How does a small protein grip a surface where a few oily side chains lie among many charged ones? Covering the oily groups is favorable, but nearby charges may lose their water and need partners. That is the problem posed by this site on a thioredoxin domain-containing protein from Piscirickettsiaceae. All structures and binding effects here come from computer prediction, not laboratory tests.

The target, possibly one domain of the protein: MLKPIFLSTKMRQLSAVLTLSIALLSVNSDAHAGEILPLAVDLQKSGQIATKNKVPVVIFATATWCNYCKKLEQNILYPLLQTTDLENYAQFSQLVLDKSHWMMKDFNGSDIEMKTLGPKLGVIVAPTTLFFDGEGNQIADPIIGLTLEEFYPGNLERAINQALAKLGNDKRVDIYKMVEESKVNYQPQ

The starting binder, 84 residues long: MKVVEFEVKDENGEERPVKAIIDLDEGNALVVNYKGKILEIPFADKEDVEKQLKYIKKRNKKEPDEYKKAAIKALEAILEELEK

Predicted complex (target, then binder):
Amino acid sequence: MLKPIFLSTKMRQLSAVLTLSIALLSVNSDAHAGEILPLAVDLQKSGQIATKNKVPVVIFATATWCNYCKKLEQNILYPLLQTTDLENYAQFSQLVLDKSHWMMKDFNGSDIEMKTLGPKLGVIVAPTTLFFDGEGNQIADPIIGLTLEEFYPGNLERAINQALAKLGNDKRVDIYKMVEESKVNYQPQ
Amino acid sequence: MKVVEFEVKDENGEERPVKAIIDLDEGNALVVNYKGKILEIPFADKEDVEKQLKYIKKRNKKEPDEYKKAAIKALEAILEELEK
């Protein structure tokens, strides 16, 4: 009679450990890269939020063939947006230049194809980072294409802080400090 | 506008000429290497240049290359001009 009780107790302990491990894996799998840097599907709504909060609309224009875009996303943008408070200083979206049939709303609420909007905003290369007010007016110089990865944090900091100042927001970002924070806290997906 | 000339080692260890064209009024520098490749380095002030230098030096120590080396020397020249 004692042997069946011991066996049942040992199997319950193993099951509890396995269940706990599965639960931890489930928590880790809830993060999505698309939620970190969402597609620019509605710039009118993004613009309204940006105006309310006195922050720029920041558009990261990318293309599916762009390896340097992927490096900036993986090494800088995703870590910053996932692990820091950067989203409190700017409305971030991505615009995919080479996608056909993806419809979105422009800043004025007009329907437009995403691949048509890029050129309309003056994008000719990927990556390009654009900085707008809530009405779609440019409020900082874009970050265009051939920048070394090492220059992107500084270019982003200067542009966001210029945009914040133009919008009458007294807050400023320190992107270099945020990059260091992200290296400690980022969990790659 | 100030022009600074220096050398950096390429991937084969050979010293190659680099020219930095520094515009203190615009807060911008163009760094032109021996192949004619142009790096643009915008800067706001001394504090910004010091932050750029700290970051890129750390990156170059981890993964050295001739473009980071050229940028470091250009940023050092910019900082010298800002300090007088």

The binder meets the site with strand 4 and helices 1 and 2. The target offers hydrophobic Leu148, Phe151, Pro153, Tyr176 and Val179, acidic Glu149, Glu150, Glu157, Asp174 and Glu180, and basic Arg158 and Lys183. Each trial edits the template, meaning the best binder so far.

Trial 1. Would the binder bind better or worse after Arg59→Tyr + Ala71→Asp?

Result: Far worse, the prediction says, with no reliable placement on the target. Arg59 in helix 1 formed salt bridges with target Glu149 and Glu150, which tyrosine cannot make. Ala71 in helix 2 rested on target Phe151, an unlikely partner for aspartate. Either edit could be responsible.

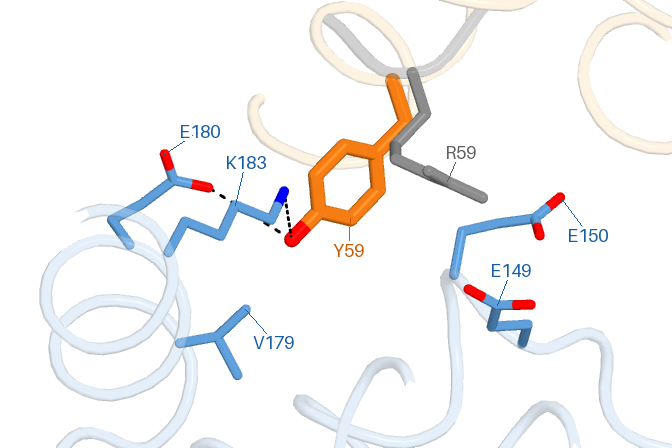
Arg59→Tyr near target Glu149 and Glu150, with the old side chain gray, the new one orange and target residues blue. These views use one predicted model apiece and draw its polar contacts as dashes; the discussion ignores those that don't recur across predictions.

Trial 2. How does Asp48→Tyr + Gln52→Met + Tyr55→Trp + Ala71→Tyr rate for binding?

Result: Very harmful, most likely; the modelled arrangement is uncertain. In helix 1, Asp48 paired with target Arg158, Gln52 grazed the surface, and Tyr55 lay against target Glu150, Pro153, Tyr176 and Val179. The edits remove that charge pair and add bulk, possibly too much.

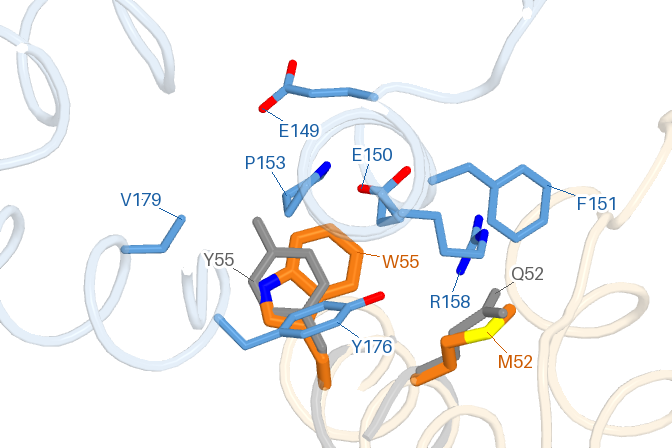
Tyr55→Trp and Gln52→Met on the template's pose, near target Phe151, Pro153 and Tyr176.

Trial 3. Would the Lys51→Arg variant be a stronger or a weaker candidate?

Result: Weaker, as predicted. Like lysine, arginine at this helix 1 position bridges target Glu157 and Asp174 and leans on Tyr176. Elsewhere, binder Arg59 loses target Glu149. Arginine's broader tip may fit less well, but the contacts offer no clear explanation.

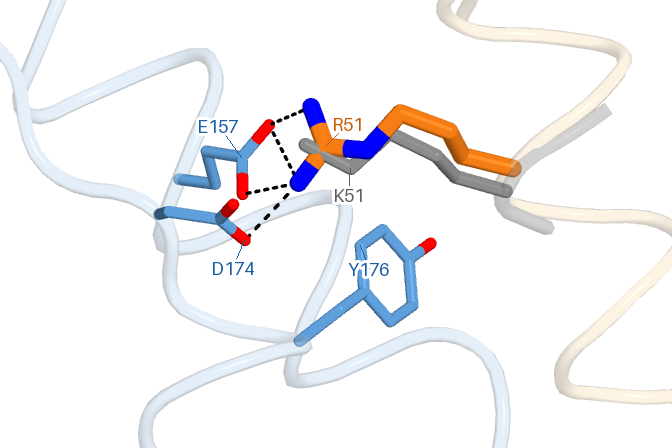
Lys51→Arg with target Glu157, Asp174 and Tyr176.

Trial 4. Would I regret ordering Gln52→Trp + Lys58→Val?

Result: Probably; predicted binding gets much worse, and no dependable complex emerges. Tryptophan may be too large where Gln52 brushed target Phe151, Arg158 and Tyr176. Valine gives up Lys58's salt bridge to target Glu180 and generally suits helices poorly.

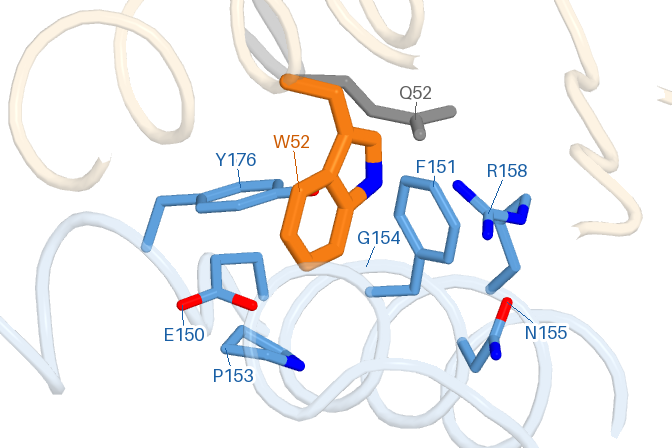
Gln52→Trp on the template's pose, near target Phe151, Arg158 and Tyr176.

Trial 5. Is binding better or worse after Pro42→Asn?

Result: Better, in the model, and this becomes the template. The strand 4 residue makes a backbone hydrogen bond to target Arg158 both before and after, so no new contact explains the gain. Removing proline's rigid ring may relax the strand.

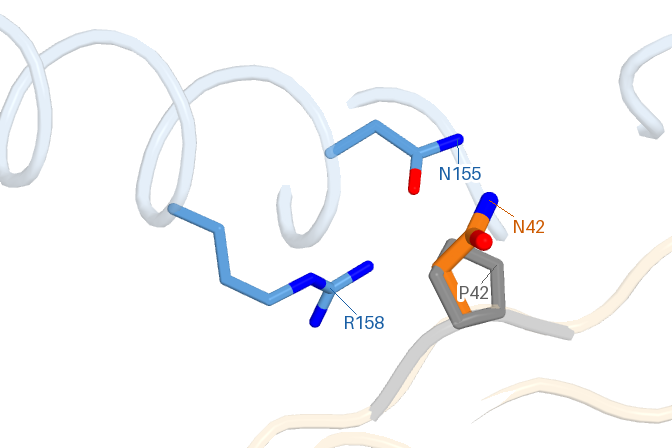
Pro42→Asn with target Asn155 and Arg158.

Trial 6. How would you rate Ala44→Ser + Lys62→Glu?

Result: Predicted to be beneficial, and both edits are kept. Loop position 44 still only skims target Arg158. In helix 1, Lys62 had no lasting partner, whereas Glu62 pairs with target Lys183, a plausible source of the gain, though the edits came together. Binder Leu39 also gains target Thr147, while Arg59 loses Glu149.

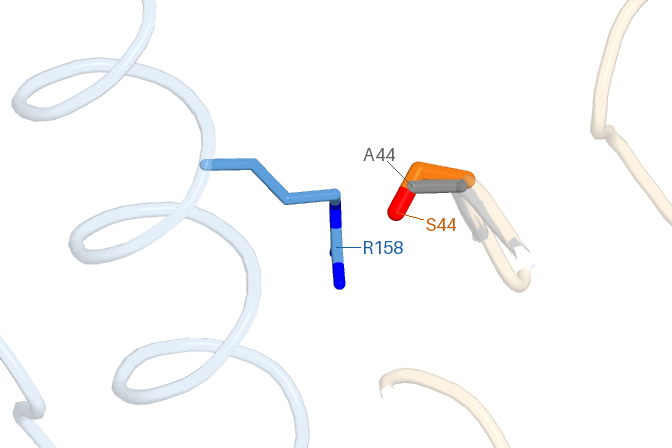
Ala44→Ser beside target Arg158.

Trial 7. Does Leu39→Val + Lys51→Ala + Tyr55→Phe + Arg59→Gln make a stronger or a weaker candidate?

Result: Much weaker, it seems, since the model cannot settle on a complex. Lys51 and Arg59 supplied positive charge to target Glu157, Asp174 and Glu150, and both are neutralized. Valine also shortens the side chain touching target Thr147, so the cost of Tyr55's missing hydroxyl cannot be separated out.

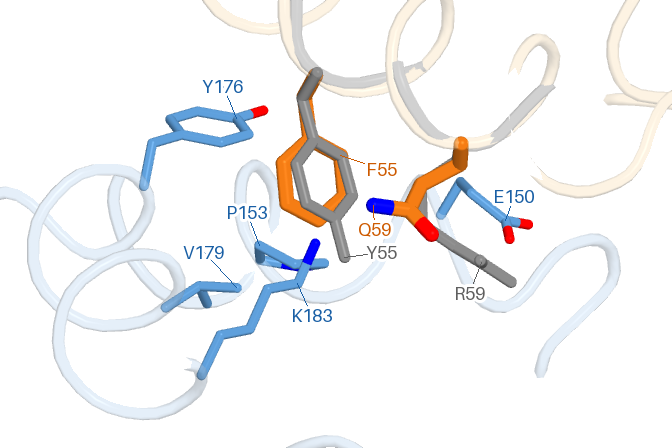
Tyr55→Phe and Arg59→Gln on the template's pose, near target Glu150 and Tyr176.

Trial 8. Is Asn42→Phe + Tyr55→Glu + Lys58→Leu + Glu62→Asp an order I would regret?

Result: Probably; expected binding falls sharply, and the docking is unreliable. Glutamate replaces the ring that covered target Pro153 and Val179, bringing negative charge toward Glu150. Leucine cannot pair with target Glu180, and the shorter aspartate may miss Lys183.

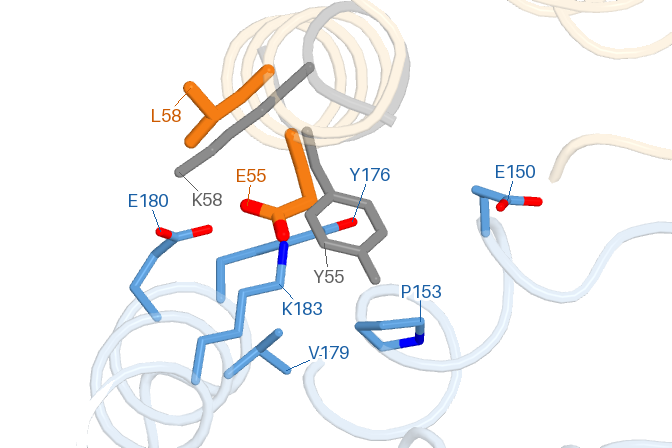
Tyr55→Glu and Lys58→Leu on the template's pose, near target Glu150, Val179 and Glu180.

Trial 9. Would binding be better or worse with Leu39→Tyr + Gln52→Met + Tyr55→Gln + Lys68→Glu?

Result: Far worse, by prediction, with no trustworthy binding geometry. Lys68 in helix 2 paired with target Glu150, which glutamate would tend to repel. Gln55 also lacks a ring to lay against target Pro153 and Tyr176. Neither suspect is tested alone.

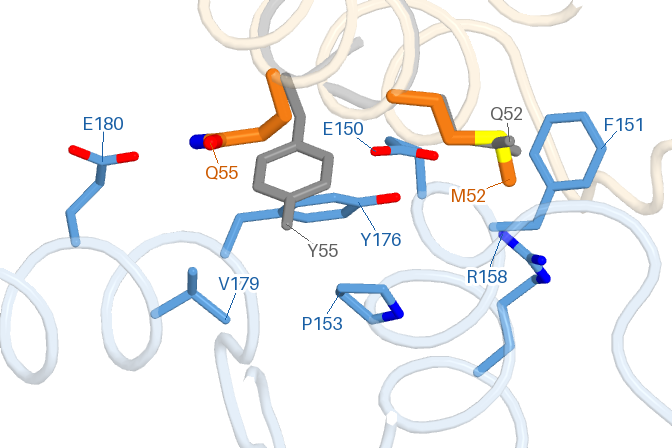
Tyr55→Gln and Gln52→Met on the template's pose, near target Pro153 and Tyr176.

Trial 10. How does Asp48→Leu + Tyr55→Trp rate as a modification?

Result: Very harmful, according to the model. Leu48 touches target Glu157, Arg158 and Tyr176, but the salt bridge to Arg158 is gone. Trp55 leaves target Pro153 and reaches Glu180 and Lys183. Arg158's backbone hydrogen bonding moves from binder Asn42 to Glu26 and Phe43, suggesting a shifted interface that the added packing cannot redeem.

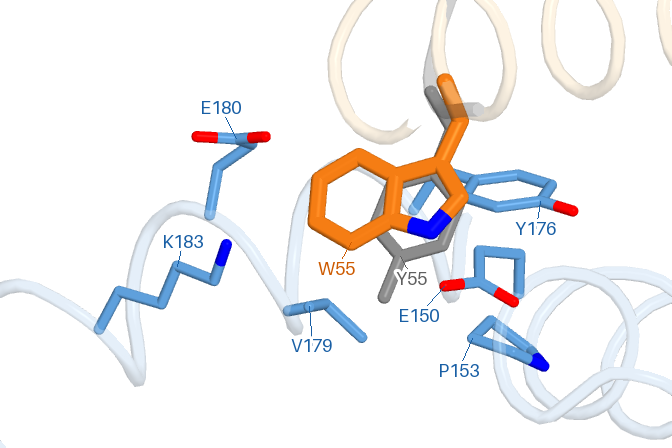
Tyr55→Trp among target Pro153, Tyr176, Val179, Glu180 and Lys183.

Trial 11. Stronger or weaker: where does Glu40→Ile + Ser44→Tyr + Lys58→Asn + Lys68→Glu leave the candidate?

Result: Far weaker, the model suggests, and its position on the target is doubtful. Binder Glu40 and Ser44 were at the fringe. The likelier trouble is losing the lysines that paired with target Glu180 and Glu150.

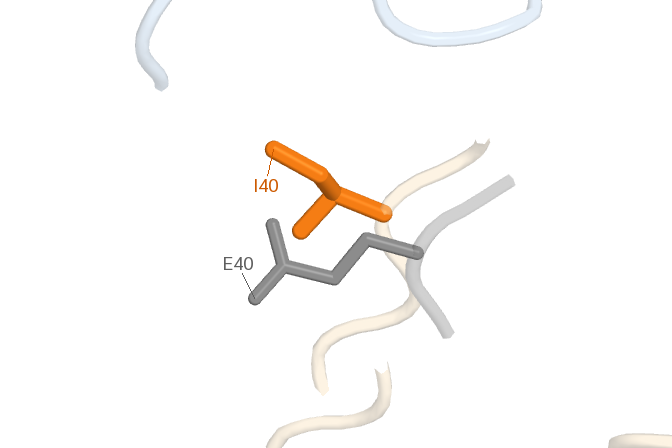
Glu40→Ile, with no target residue near enough to draw.

Trial 12. Would I regret choosing Lys37→Asn + Leu39→Val + Glu40→Tyr + Lys68→Ser?

Result: Probably; computed binding is much poorer, without a convincing complex. The strand 4 edits alter residues that touched or grazed target Thr147. Serine avoids repelling target Glu150 but still forfeits Lys68's salt bridge, which may contribute.

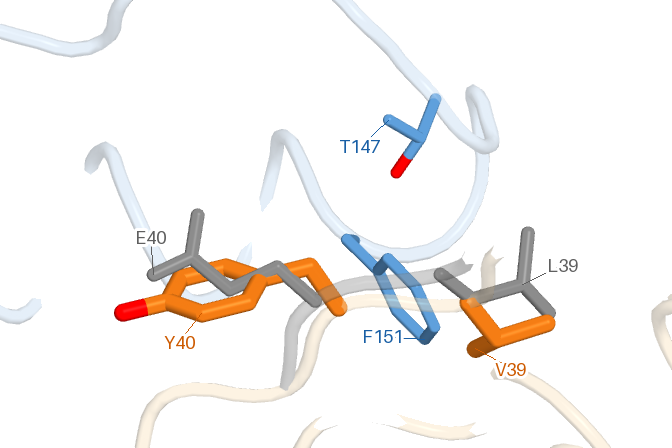
Glu40→Tyr and Leu39→Val on the template's pose, near target Thr147 and Phe151.

Trial 13. Would the binder do better or worse after Glu62→Phe?

Result: Far worse, as modelled. The salt bridge to target Lys183 disappears, and phenylalanine finds no stable partner. Binder Arg59 regains target Glu149 but sits near the like charge of Lys183, while Leu39 trades Thr147 for Leu148. This lone edit supports the value of glutamate here.

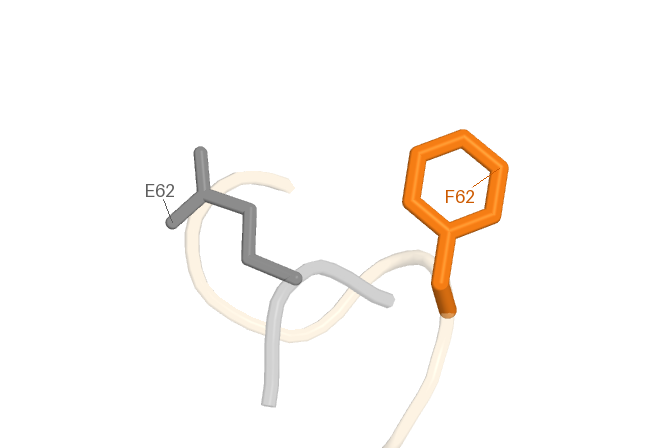
Glu62→Phe with the template laid onto the new pose, and no target residue near enough to draw.

Trial 14. What rating would you give Glu14→Lys + Asp23→Ser + Tyr67→Asp + Leu75→Phe?

Result: Beneficial, the prediction indicates, and all four enter the template. Positions 14 and 23 in strand 2 make no lasting target contact, and position 67 in helix 2 still just brushes target Leu148. Further along that helix, Phe75 reaches target Phe151, as leucine did not. Aromatic packing is a plausible cause, though not an isolated one.

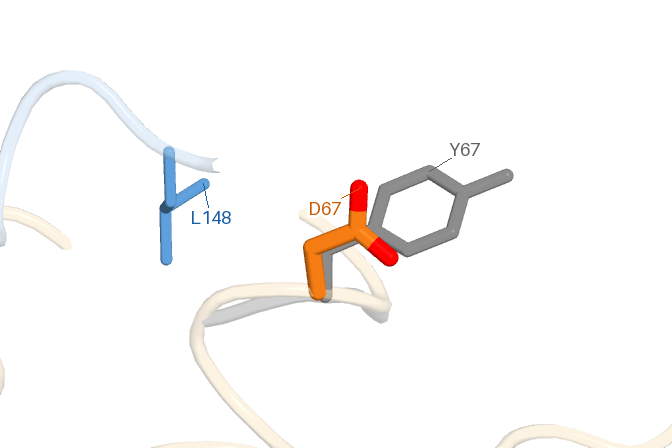
Tyr67→Asp beside target Leu148.

Trial 15. Is the Glu50→Lys variant a stronger or a weaker candidate?

Result: Neither; it is predicted to be about equivalent, and the template stays. This helix 1 position has no regular target partner with either charge, which probably explains the indifference.

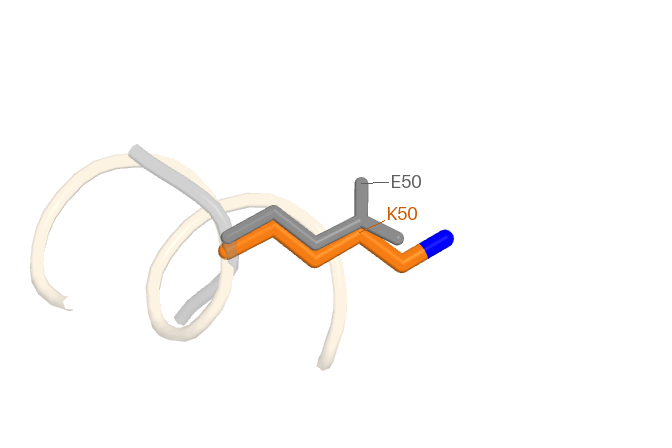
Glu50→Lys, with no target residue in drawing range.

Trial 16. Is Ile41→Tyr + Arg59→Glu something I would regret ordering?

Result: Probably; modelled binding gets far worse. Tyr41 keeps isoleucine's contact with target Phe151 and adds Leu148. Glu59 pairs with target Lys183 but faces Glu150 with a like charge, and binder Glu62 loses Lys183. Binder Tyr55 also slips off Pro153, and Leu39 off Phe151. The charge reversal may cost more than it gains, though Tyr41 could share the blame.

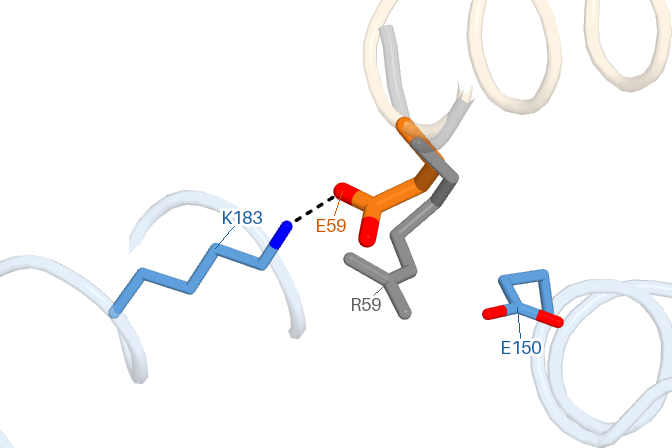
Arg59→Glu with target Glu150 and Lys183.

Trial 17. Better or worse after Phe43→Tyr + Gln52→Asn + Ile56→Ala + Lys68→Arg?

Result: Much worse, the model predicts, and it cannot place the binder with assurance. The substitutions look mild, but alanine removes most of the side chain that Ile56 pressed against target Glu150, and arginine reshapes another partner of that residue. Binder Phe43 and Gln52 only skimmed target Arg158. The culprit remains unclear.

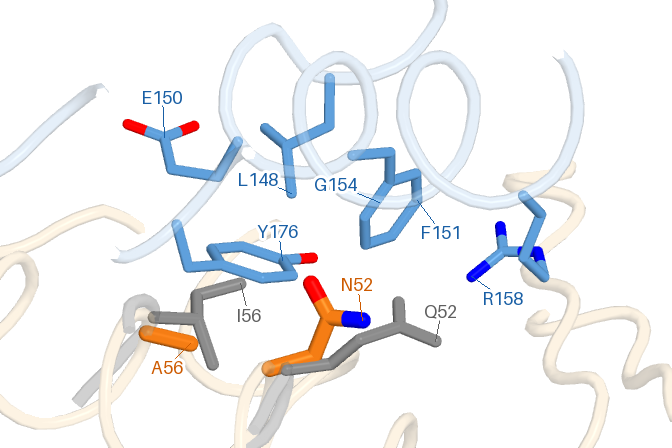
Gln52→Asn and Ile56→Ala on the template's pose, near target Glu150, Phe151 and Arg158.

Trial 18. How does Lys51→Glu rate for binding?

Result: Very harmful, by prediction, leaving no credible bound arrangement. Lysine bridged target Glu157 and Asp174 and lay along Tyr176. Glutamate would put an acid beside those acids, so repulsion is the likely explanation.

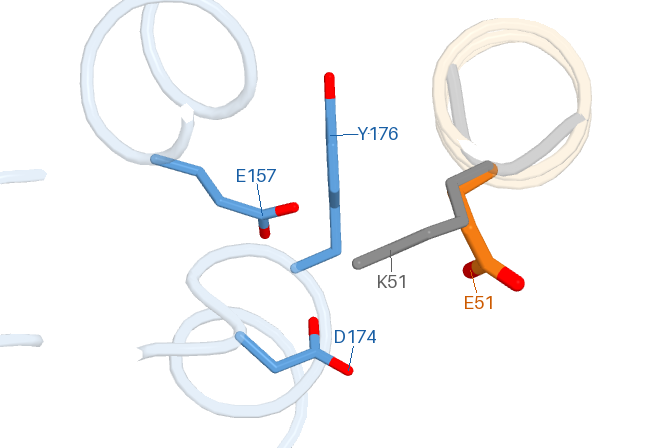
Lys51→Glu on the template's pose, with target Glu157, Asp174 and Tyr176.

The best design is the one from trial 14, carrying Glu14→Lys + Asp23→Ser + Pro42→Asn + Ala44→Ser + Lys62→Glu + Tyr67→Asp + Leu75→Phe. It is predicted to bind far better than the starting binder, with a confidently modelled interface.

Its sequence: MKVVEFEVKDENGKERPVKAIISLDEGNALVVNYKGKILEINFSDKEDVEKQLKYIKKRNKEEPDEDKKAAIKAFEAILEELEK

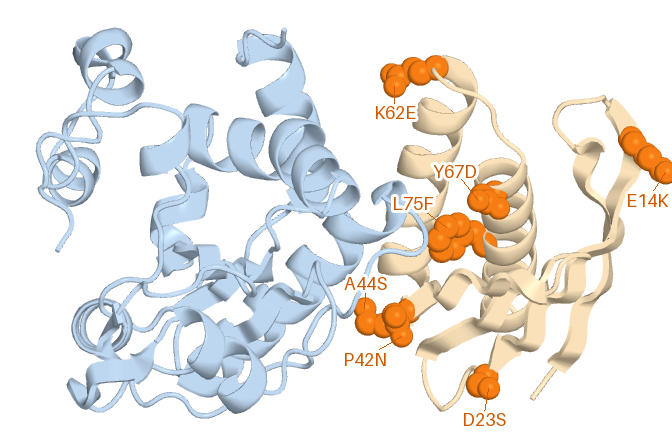
The final complex, with the target pale blue, the binder pale orange and side chains that differ from the start as orange spheres.

What, then, does this target want? The predictions favor hydrophobic cover for target Phe151, supplied by binder Leu39, Ile41, Ala71 and Phe75, with Tyr55 lying across target Pro153, Tyr176 and Val179. Around these they favor matched charges: binder Lys51 for target Glu157 and Asp174, Arg59 and Lys68 for Glu150, Asp48 for Arg158, and Glu62 for Lys183. Binder Ile56 also packs against Glu150, and Asn42 holds Arg158 through a backbone hydrogen bond.

Single edits give the firmest evidence, favoring lysine over arginine or glutamate at 51, glutamate over phenylalanine at 62, and asparagine over proline at 42. The remaining preferences rest on contacts and combined edits. The predictions discourage replacing Tyr55, turning acids toward the target's acids, and trading salt bridges for bulky hydrophobic groups.